The starting design was a 73-residue helical minibinder directed against an HNH endonuclease, or possibly a single domain of one. All structures and binding effects described here came from computation, with no measurement behind them.

Target sequence: MKMSKKRQEIWNKSGGKCWYCGCVLPEKGWHADHFEPVYRTTELVPVEQRKNPHMRKFRHDGGFEKPERDNQENLVPSCAPCNLFKATFPIEVFRKEIAQQIERARRSSVNFRTAERFGMIEVIDRPVLFWFEKQFQSKEVA

Starting design: MTEEEFLAQLSPKEASAVRFVLENLDPEDREGFSELIEEIPDEYKSVIHRLVNKPGYTEEDFYVHFINALGNR

Structure prediction before any mutation:
Amino acid sequence: MKMSKKRQEIWNKSGGKCWYCGCVLPEKGWHADHFEPVYRTTELVPVEQRKNPHMRKFRHDGGFEKPERDNQENLVPSCAPCNLFKATFPIEVFRKEIAQQIERARRSSVNFRTAERFGMIEVIDRPVLFWFEKQFQSKEVA
Amino acid sequence: MTEEEFLAQLSPKEASAVRFVLENLDPEDREGFSELIEEIPDEYKSVIHRLVNKPGYTEEDFYVHFINALGNR
Repeated sequence: MKMSKKRQEIWNKSGGKCWYCGCVLPEKGWHADHFEPVYRTTELVPVEQRKNPHMRKFRHDGGFEKPERDNQENLVPSCAPCNLFKATFPIEVFRKEIAQQIERARRSSVNFRTAERFGMIEVIDRPVLFWFEKQFQSKEVA
Repeated sequence: MTEEEFLAQLSPKEASAVRFVLENLDPEDREGFSELIEEIPDEYKSVIHRLVNKPGYTEEDFYVHFINALGNR
């Protein structure tokens, strides 16, 4: 599939890097992520349209809570993992969630804890900085 | 992997939550879900685990997360 002009413009904002983690984006499978979330809205499916009238059913109604945010300036290139993780999070919520990832890994993985105990992993305690933020900070080298 | 194979890798609670999403996605978004579990299945499992087991979990919020993630394709 050919990349549209609008999609190419989004890609070019980072030169083919994920806006958040900085990974090299694949030509296929990257996402045009709304940096400020639009919050796609839902509605209950009317009872007469349901396969099972006794079960609640939702659908996306085509709308947004913040439709003013659905614009080219608010679209940034993202890898599928970051897009999936962030989804509806404002950027500071996303940052906070990322900051939790080491503890989540320790809690959920014996392999991680074992490797850490044997010194094969050293956790670096540093603030979460996204790729786009590093582009501005790198200009203030002492 | 198939949707059924993916669901078999989840806890019962997680699988139930994902079935709710799948039953409520329109066909285009359901196709997108299937493509992404082929591409990044472990990321999907991780996000599902986190959202489903979070205090304050609701099926609607879970669904909204996915329609927003899938809609950005």

The binder's helix 4 and the loop residue I40 lay against the target helix bearing A80, P81, L84 and F85. Helix 2 met the target's K57 and F58. Helix 5 spanned both regions, and together with the C-terminal tail it made hydrogen bonds to target residues including R7, D33, H34, R40 and N83.

## Step 1: V47F

The binder's V47, in helix 4, rested on the target's L84. With phenylalanine there, the design was predicted to bind more weakly. The ring still met L84, but the binder's H65 and F66 lost their contacts with it, suggesting that the extra bulk displaced helix 5.

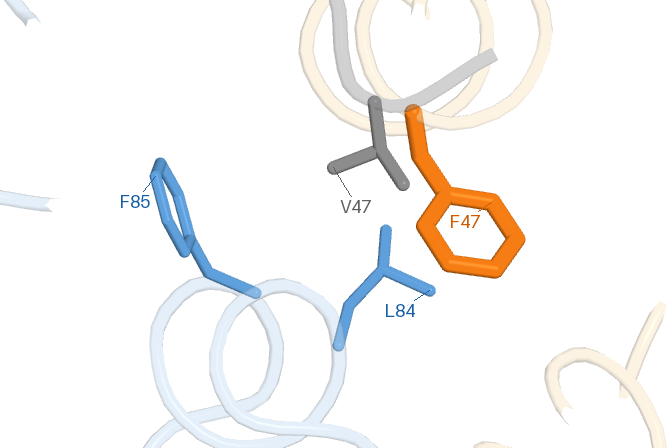
V47F near the target's L84 and F85, with the old side chain gray, the new one orange and target residues blue. The close-ups each come from a single predicted structure, whose polar contacts are dashed; only those that persist from model to model count as bonds in the text.

## Step 2: L36V

L36, in the binder's helix 3, only grazed the target's H31 and A80. Valine left predicted binding essentially unchanged, and the substitution was dropped. It made no lasting target contact, so the original touch probably contributed little.

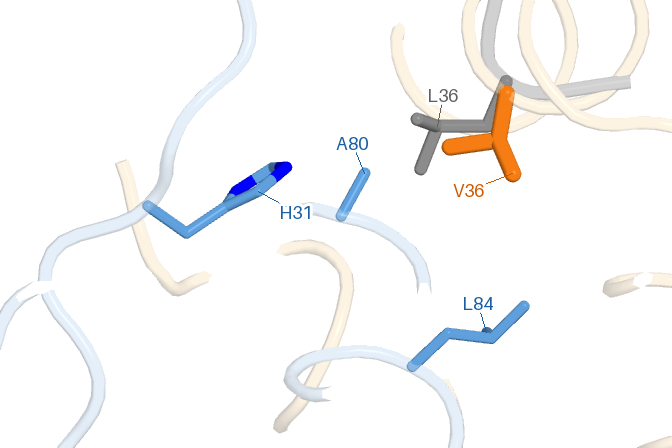
L36V with the target's H31, A80 and L84.

## Step 3: E43K

The binder's E43, in helix 4, lay against the target's P81. Reversing its charge was predicted to impair binding severely. The lysine moved to the target's F85 and hydrogen-bonded to its backbone, while the binder's I40 and Y44 lost A80 and L84. This shift apparently cost more than the new contacts returned.

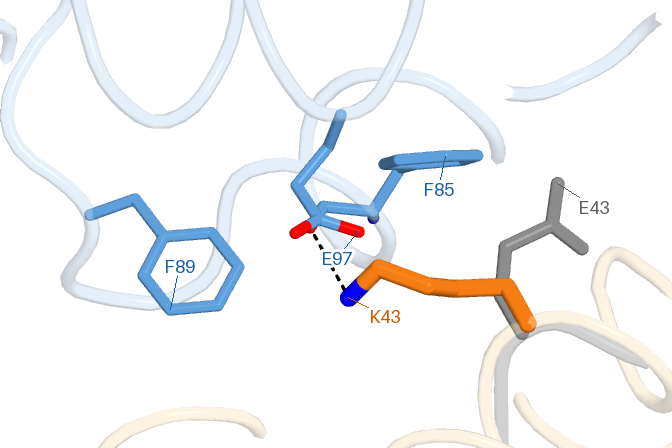
E43K with the target's F85, F89 and E97, the old binder laid onto the new pose.

## Step 4: A69H

In the binder's helix 5, A69 touched the target's L84 and hydrogen-bonded to N83 through its backbone. The histidine variant was predicted to bind more weakly. Although the new residue bonded to both, the binder's N72 lost its own bond to N83, perhaps through crowding.

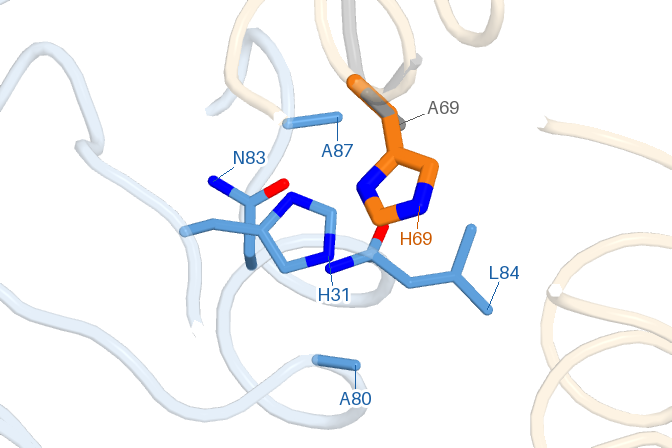
A69H among the target's H31, A80, N83, L84 and A87.

## Step 5: E43F

Phenylalanine replaced the binder's glutamate beside the target's P81. The design was predicted to bind far more weakly. The ring covered P81, L84 and F85, while the binder's N72 lost a hydrogen bond to the target's R40. Added hydrophobic contact evidently did not make up for removing the glutamate.

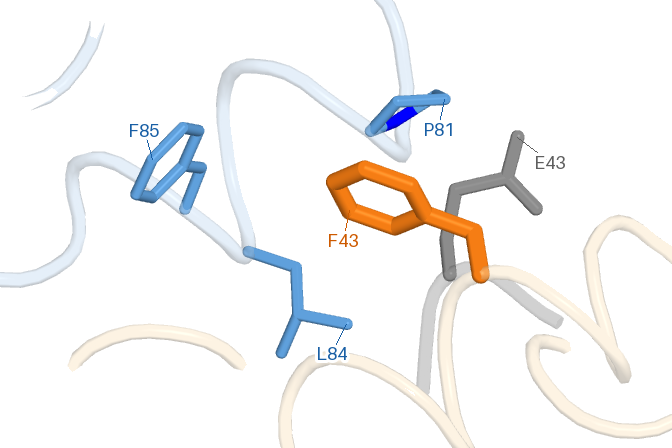
E43F with the target's P81, L84 and F85.

## Step 6: V47S

The binder's valine on the target's L84 became a small, polar serine. Predicted binding stayed about level, and valine was retained. Serine still reached L84 without disturbing other contacts, so this position seemed more sensitive to bulk than to polarity.

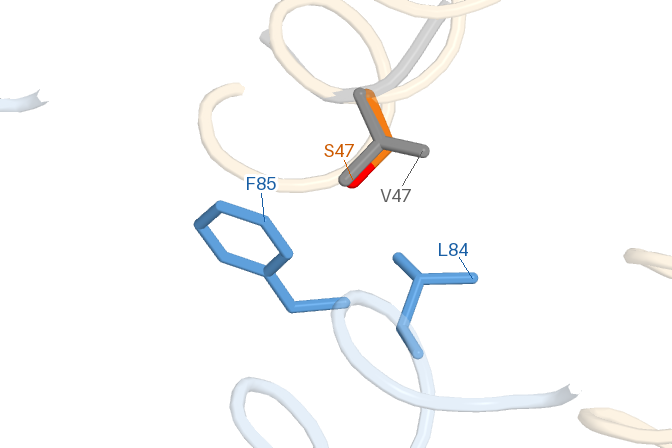
V47S beside the target's L84 and F85.

## Step 7: S46A

S46, in the binder's helix 4, had no consistent contact with the target. Alanine made no appreciable difference to predicted binding and was not adopted. It too stayed clear of the interface.

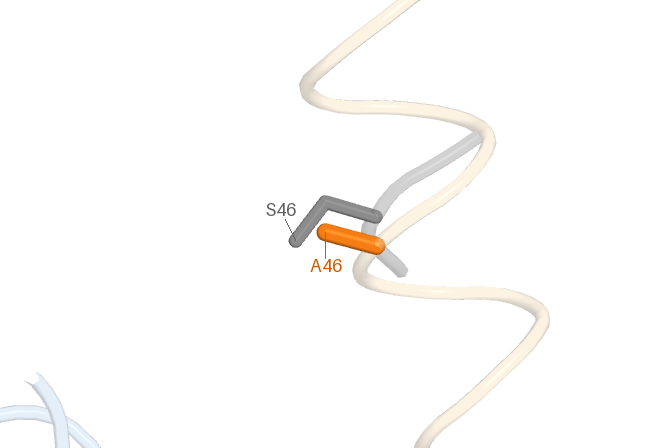
S46A, with no target residue near enough to draw.

## Step 8: I40V

The binder's loop residue I40 leaned on the target's A80 and P81. Shortening it to valine was predicted to impair binding. Valine kept P81 but lost A80, which suggested that isoleucine's extra methyl group filled useful space.

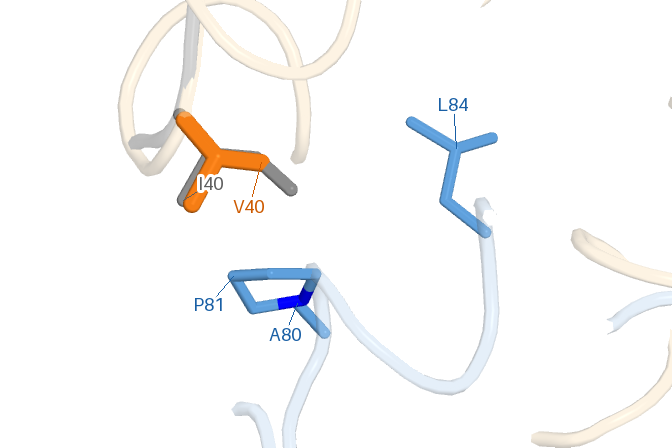
I40V with the target's A80, P81 and L84.

## Step 9: A69S

This substitution added a hydroxyl to the binder's alanine beside the target's N83 and L84. Weaker binding was predicted. Serine preserved both contacts, but the binder's H65 and F66 came away from L84. As with histidine, a larger and more polar group seemed to unsettle its neighbors.

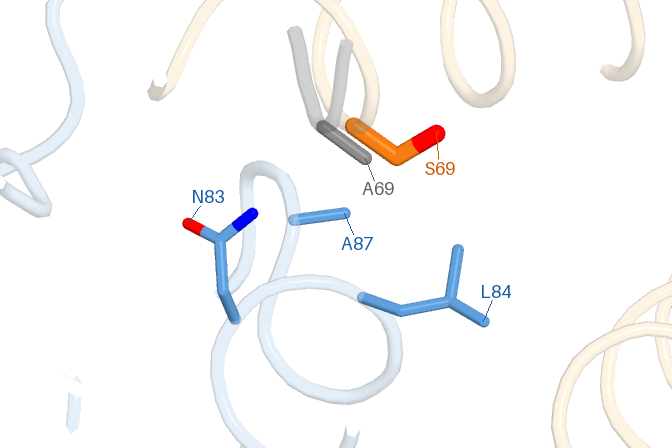
A69S with the target's N83, L84 and A87.

## Step 10: Y44R

Y44, in the binder's helix 4, sat against the target's L84. Arginine was predicted to impair binding sharply. It still touched L84, but the binder's I40, E43 and V47 lost A80, P81 and L84 respectively. A charge on this nonpolar patch probably pushed the helix into a poorer position.

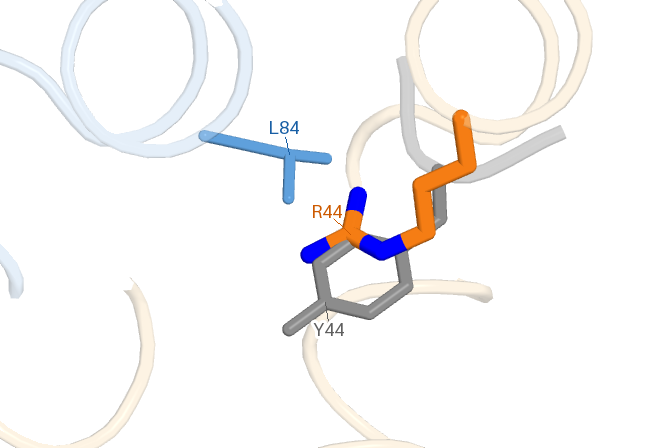
Y44R against the target's L84.

## Step 11: E43W

Tryptophan took the place of the binder's E43, which had rested on the target's P81. This design was predicted to bind more weakly. The indole met P81 and F85 and bonded to the P81 backbone, while the binder's Y63 lost a bond to the target's H60. Every replacement tried here was longer or bulkier and removed the negative charge, so either factor could have mattered.

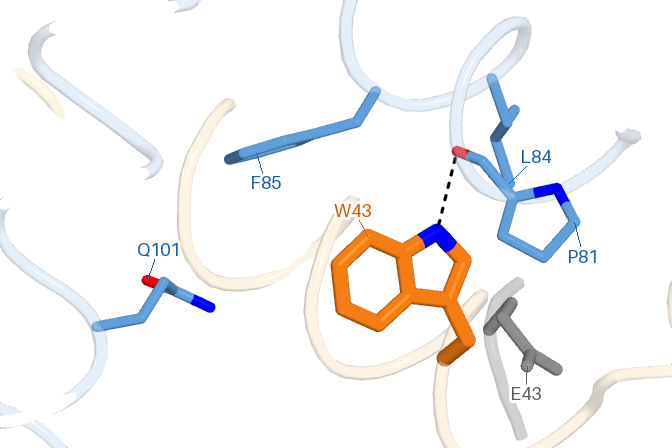
E43W with the target's P81, L84, F85 and Q101.

## Step 12: N68R

The binder's N68, in helix 5, hydrogen-bonded to the backbone of the target's R40 and lay against R40 and T88. With arginine, predicted binding was much weaker. The complex could not be placed reliably, leaving the new contacts unknown. A long, positive side chain may have been hard to accommodate beside R40.

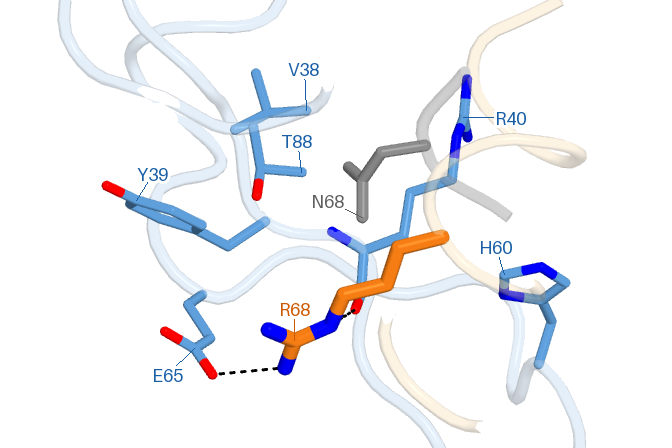
N68R with the target's V38, Y39, R40, H60, E65 and T88.

## Step 13: E60R

E60, in the binder's helix 5, lay on the target's F58. Arginine was predicted to bind about as well and was not kept. It held the F58 contact and added a hydrogen bond to the target's T42, suggesting that either charge could fit here.

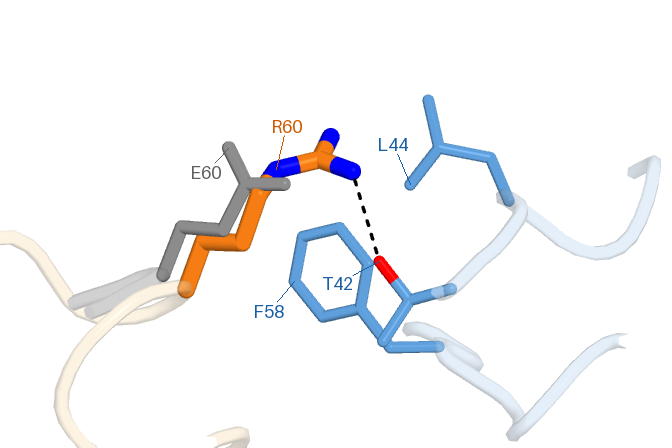
E60R with the target's T42, L44 and F58.

## Step 14: V64K

The binder's V64, also in helix 5, only brushed the target's R40, T42 and T88. Lysine was predicted to improve binding, and this became the best design so far. The new side chain settled against T42. The benefit may have come from its greater length, or from replacing a β-branched residue poorly suited to a helix.

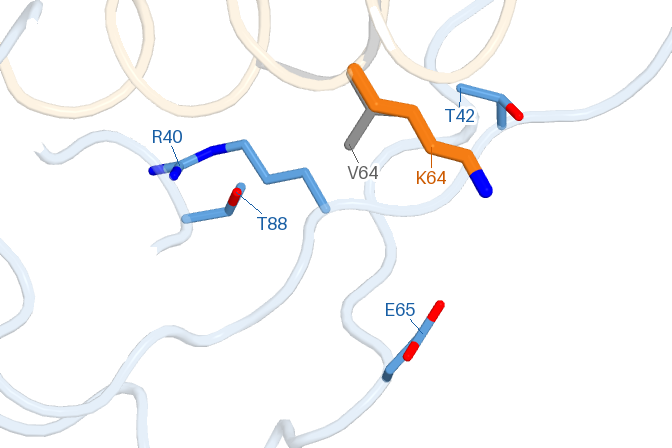
V64K with the target's R40, T42, E65 and T88.

## Step 15: G71L

In the design carrying V64K, the binder's G71 hydrogen-bonded through its backbone to the target's R40. Leucine there was predicted to impair binding greatly. The bond survived and the side chain met the target's R40 and H60, so the contacts did not explain the drop. Glycine may have allowed a close approach or a backbone shape that leucine strained.

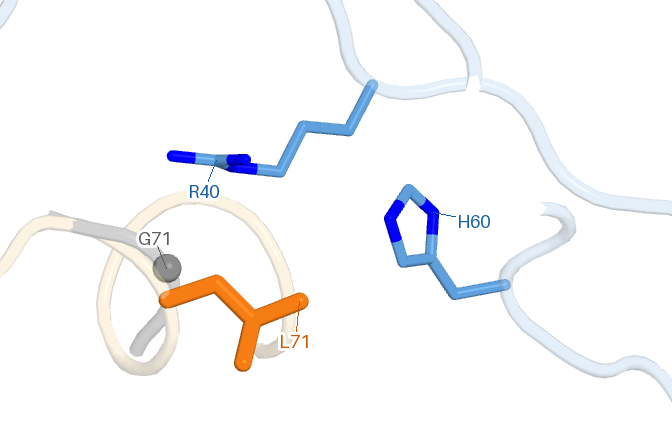
G71L with the target's R40 and H60.

## Step 16: Y44L

Leucine replaced the binder's tyrosine on the target's L84. The design was predicted to bind more tightly, and Y44L/V64K became the best design so far. The contact partner stayed the same. A compact aliphatic group probably fitted L84 better than either tyrosine or charged arginine.

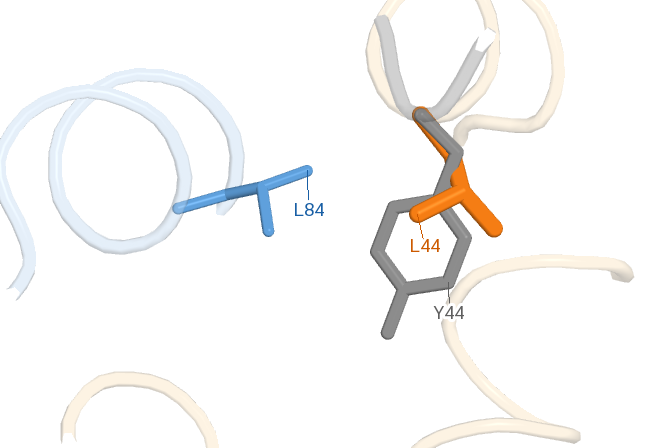
Y44L against the target's L84.

## Step 17: K64L

The binder's K64, resting on the target's T42, was exchanged for leucine. Predicted binding hardly moved, so lysine stayed. Leucine only skimmed the target's R40 and T42. The advantage over valine therefore seemed to need neither the charge nor firm T42 contact, leaving helix preference as a plausible cause.

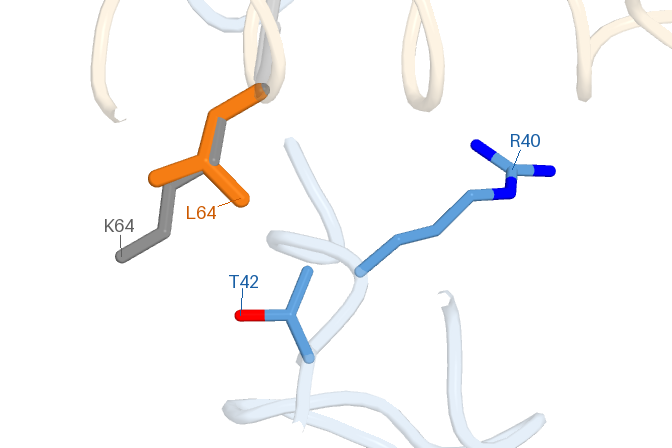
K64L with the target's R40 and T42.

## Step 18: R50I

The binder's R50, in helix 4, lay on the target's F85 and R104. It formed a salt bridge with the target's E97 but held its positive charge close to R104. Isoleucine was predicted to improve binding and was kept. It retained the F85 and R104 contacts, while the binder's V47 gained F85, and L51 and K54 reached the target's F89. Relief of repulsion and broader nonpolar packing probably outweighed the lost salt bridge.

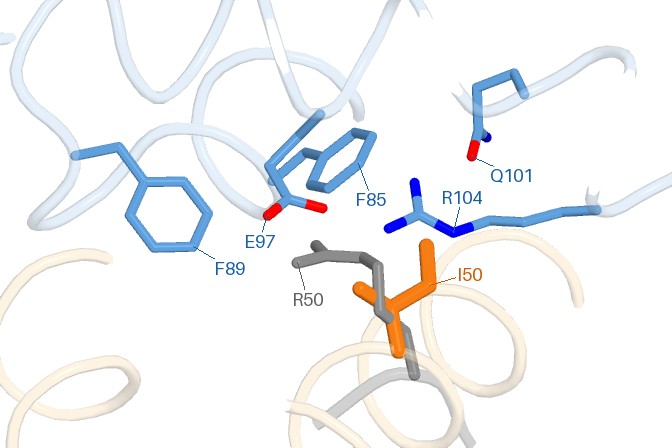
R50I with the target's F85, F89, E97, Q101 and R104.

## The resulting design

The best design overall carried Y44L/R50I/V64K. It was predicted to bind far more tightly than the start, with a confidently modelled interface.

Final design: MTEEEFLAQLSPKEASAVRFVLENLDPEDREGFSELIEEIPDELKSVIHILVNKPGYTEEDFYKHFINALGNR

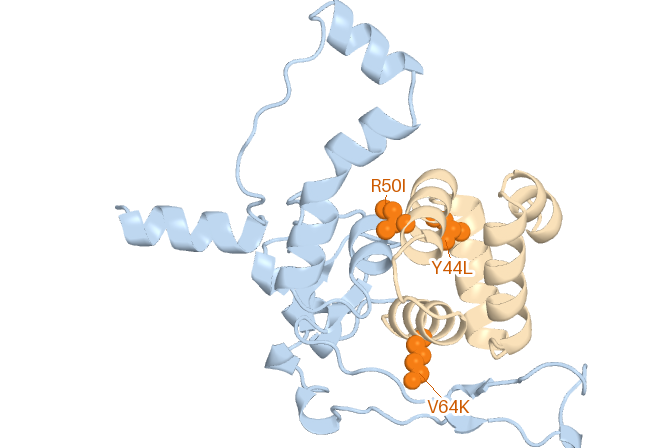
The final complex, with the target pale blue, the binder pale orange and the changed side chains as orange spheres.

## What the target asks of a binder

The predictions favored compact nonpolar packing along the target's A80, P81, L84, F85 and F89. On the binder, that meant isoleucine rather than valine at 40, leucine at 44, a small residue at 47 and isoleucine at 50, beside the target's R104. Glutamate was preferred at 43, even over aromatics that touched more of the target.

Helix 5 and the tail supplied most of the hydrogen bonds, notably around the target's R40 and N83. Here the predictions favored retaining the binder's N68, A69 and G71, with lysine or leucine over valine at 64. The binder's F20, N24 and Y63 covered the target's F58 but were never varied, while positions 36, 46 and 60 tolerated the changes tried.

The predictions argued against arginine at binder positions 44, 50 and 68, lysine at 43, aromatics at 43 and 47, and added bulk at 69 and 71. Extra contacts alone were a poor guide, since they often came with losses elsewhere in the interface.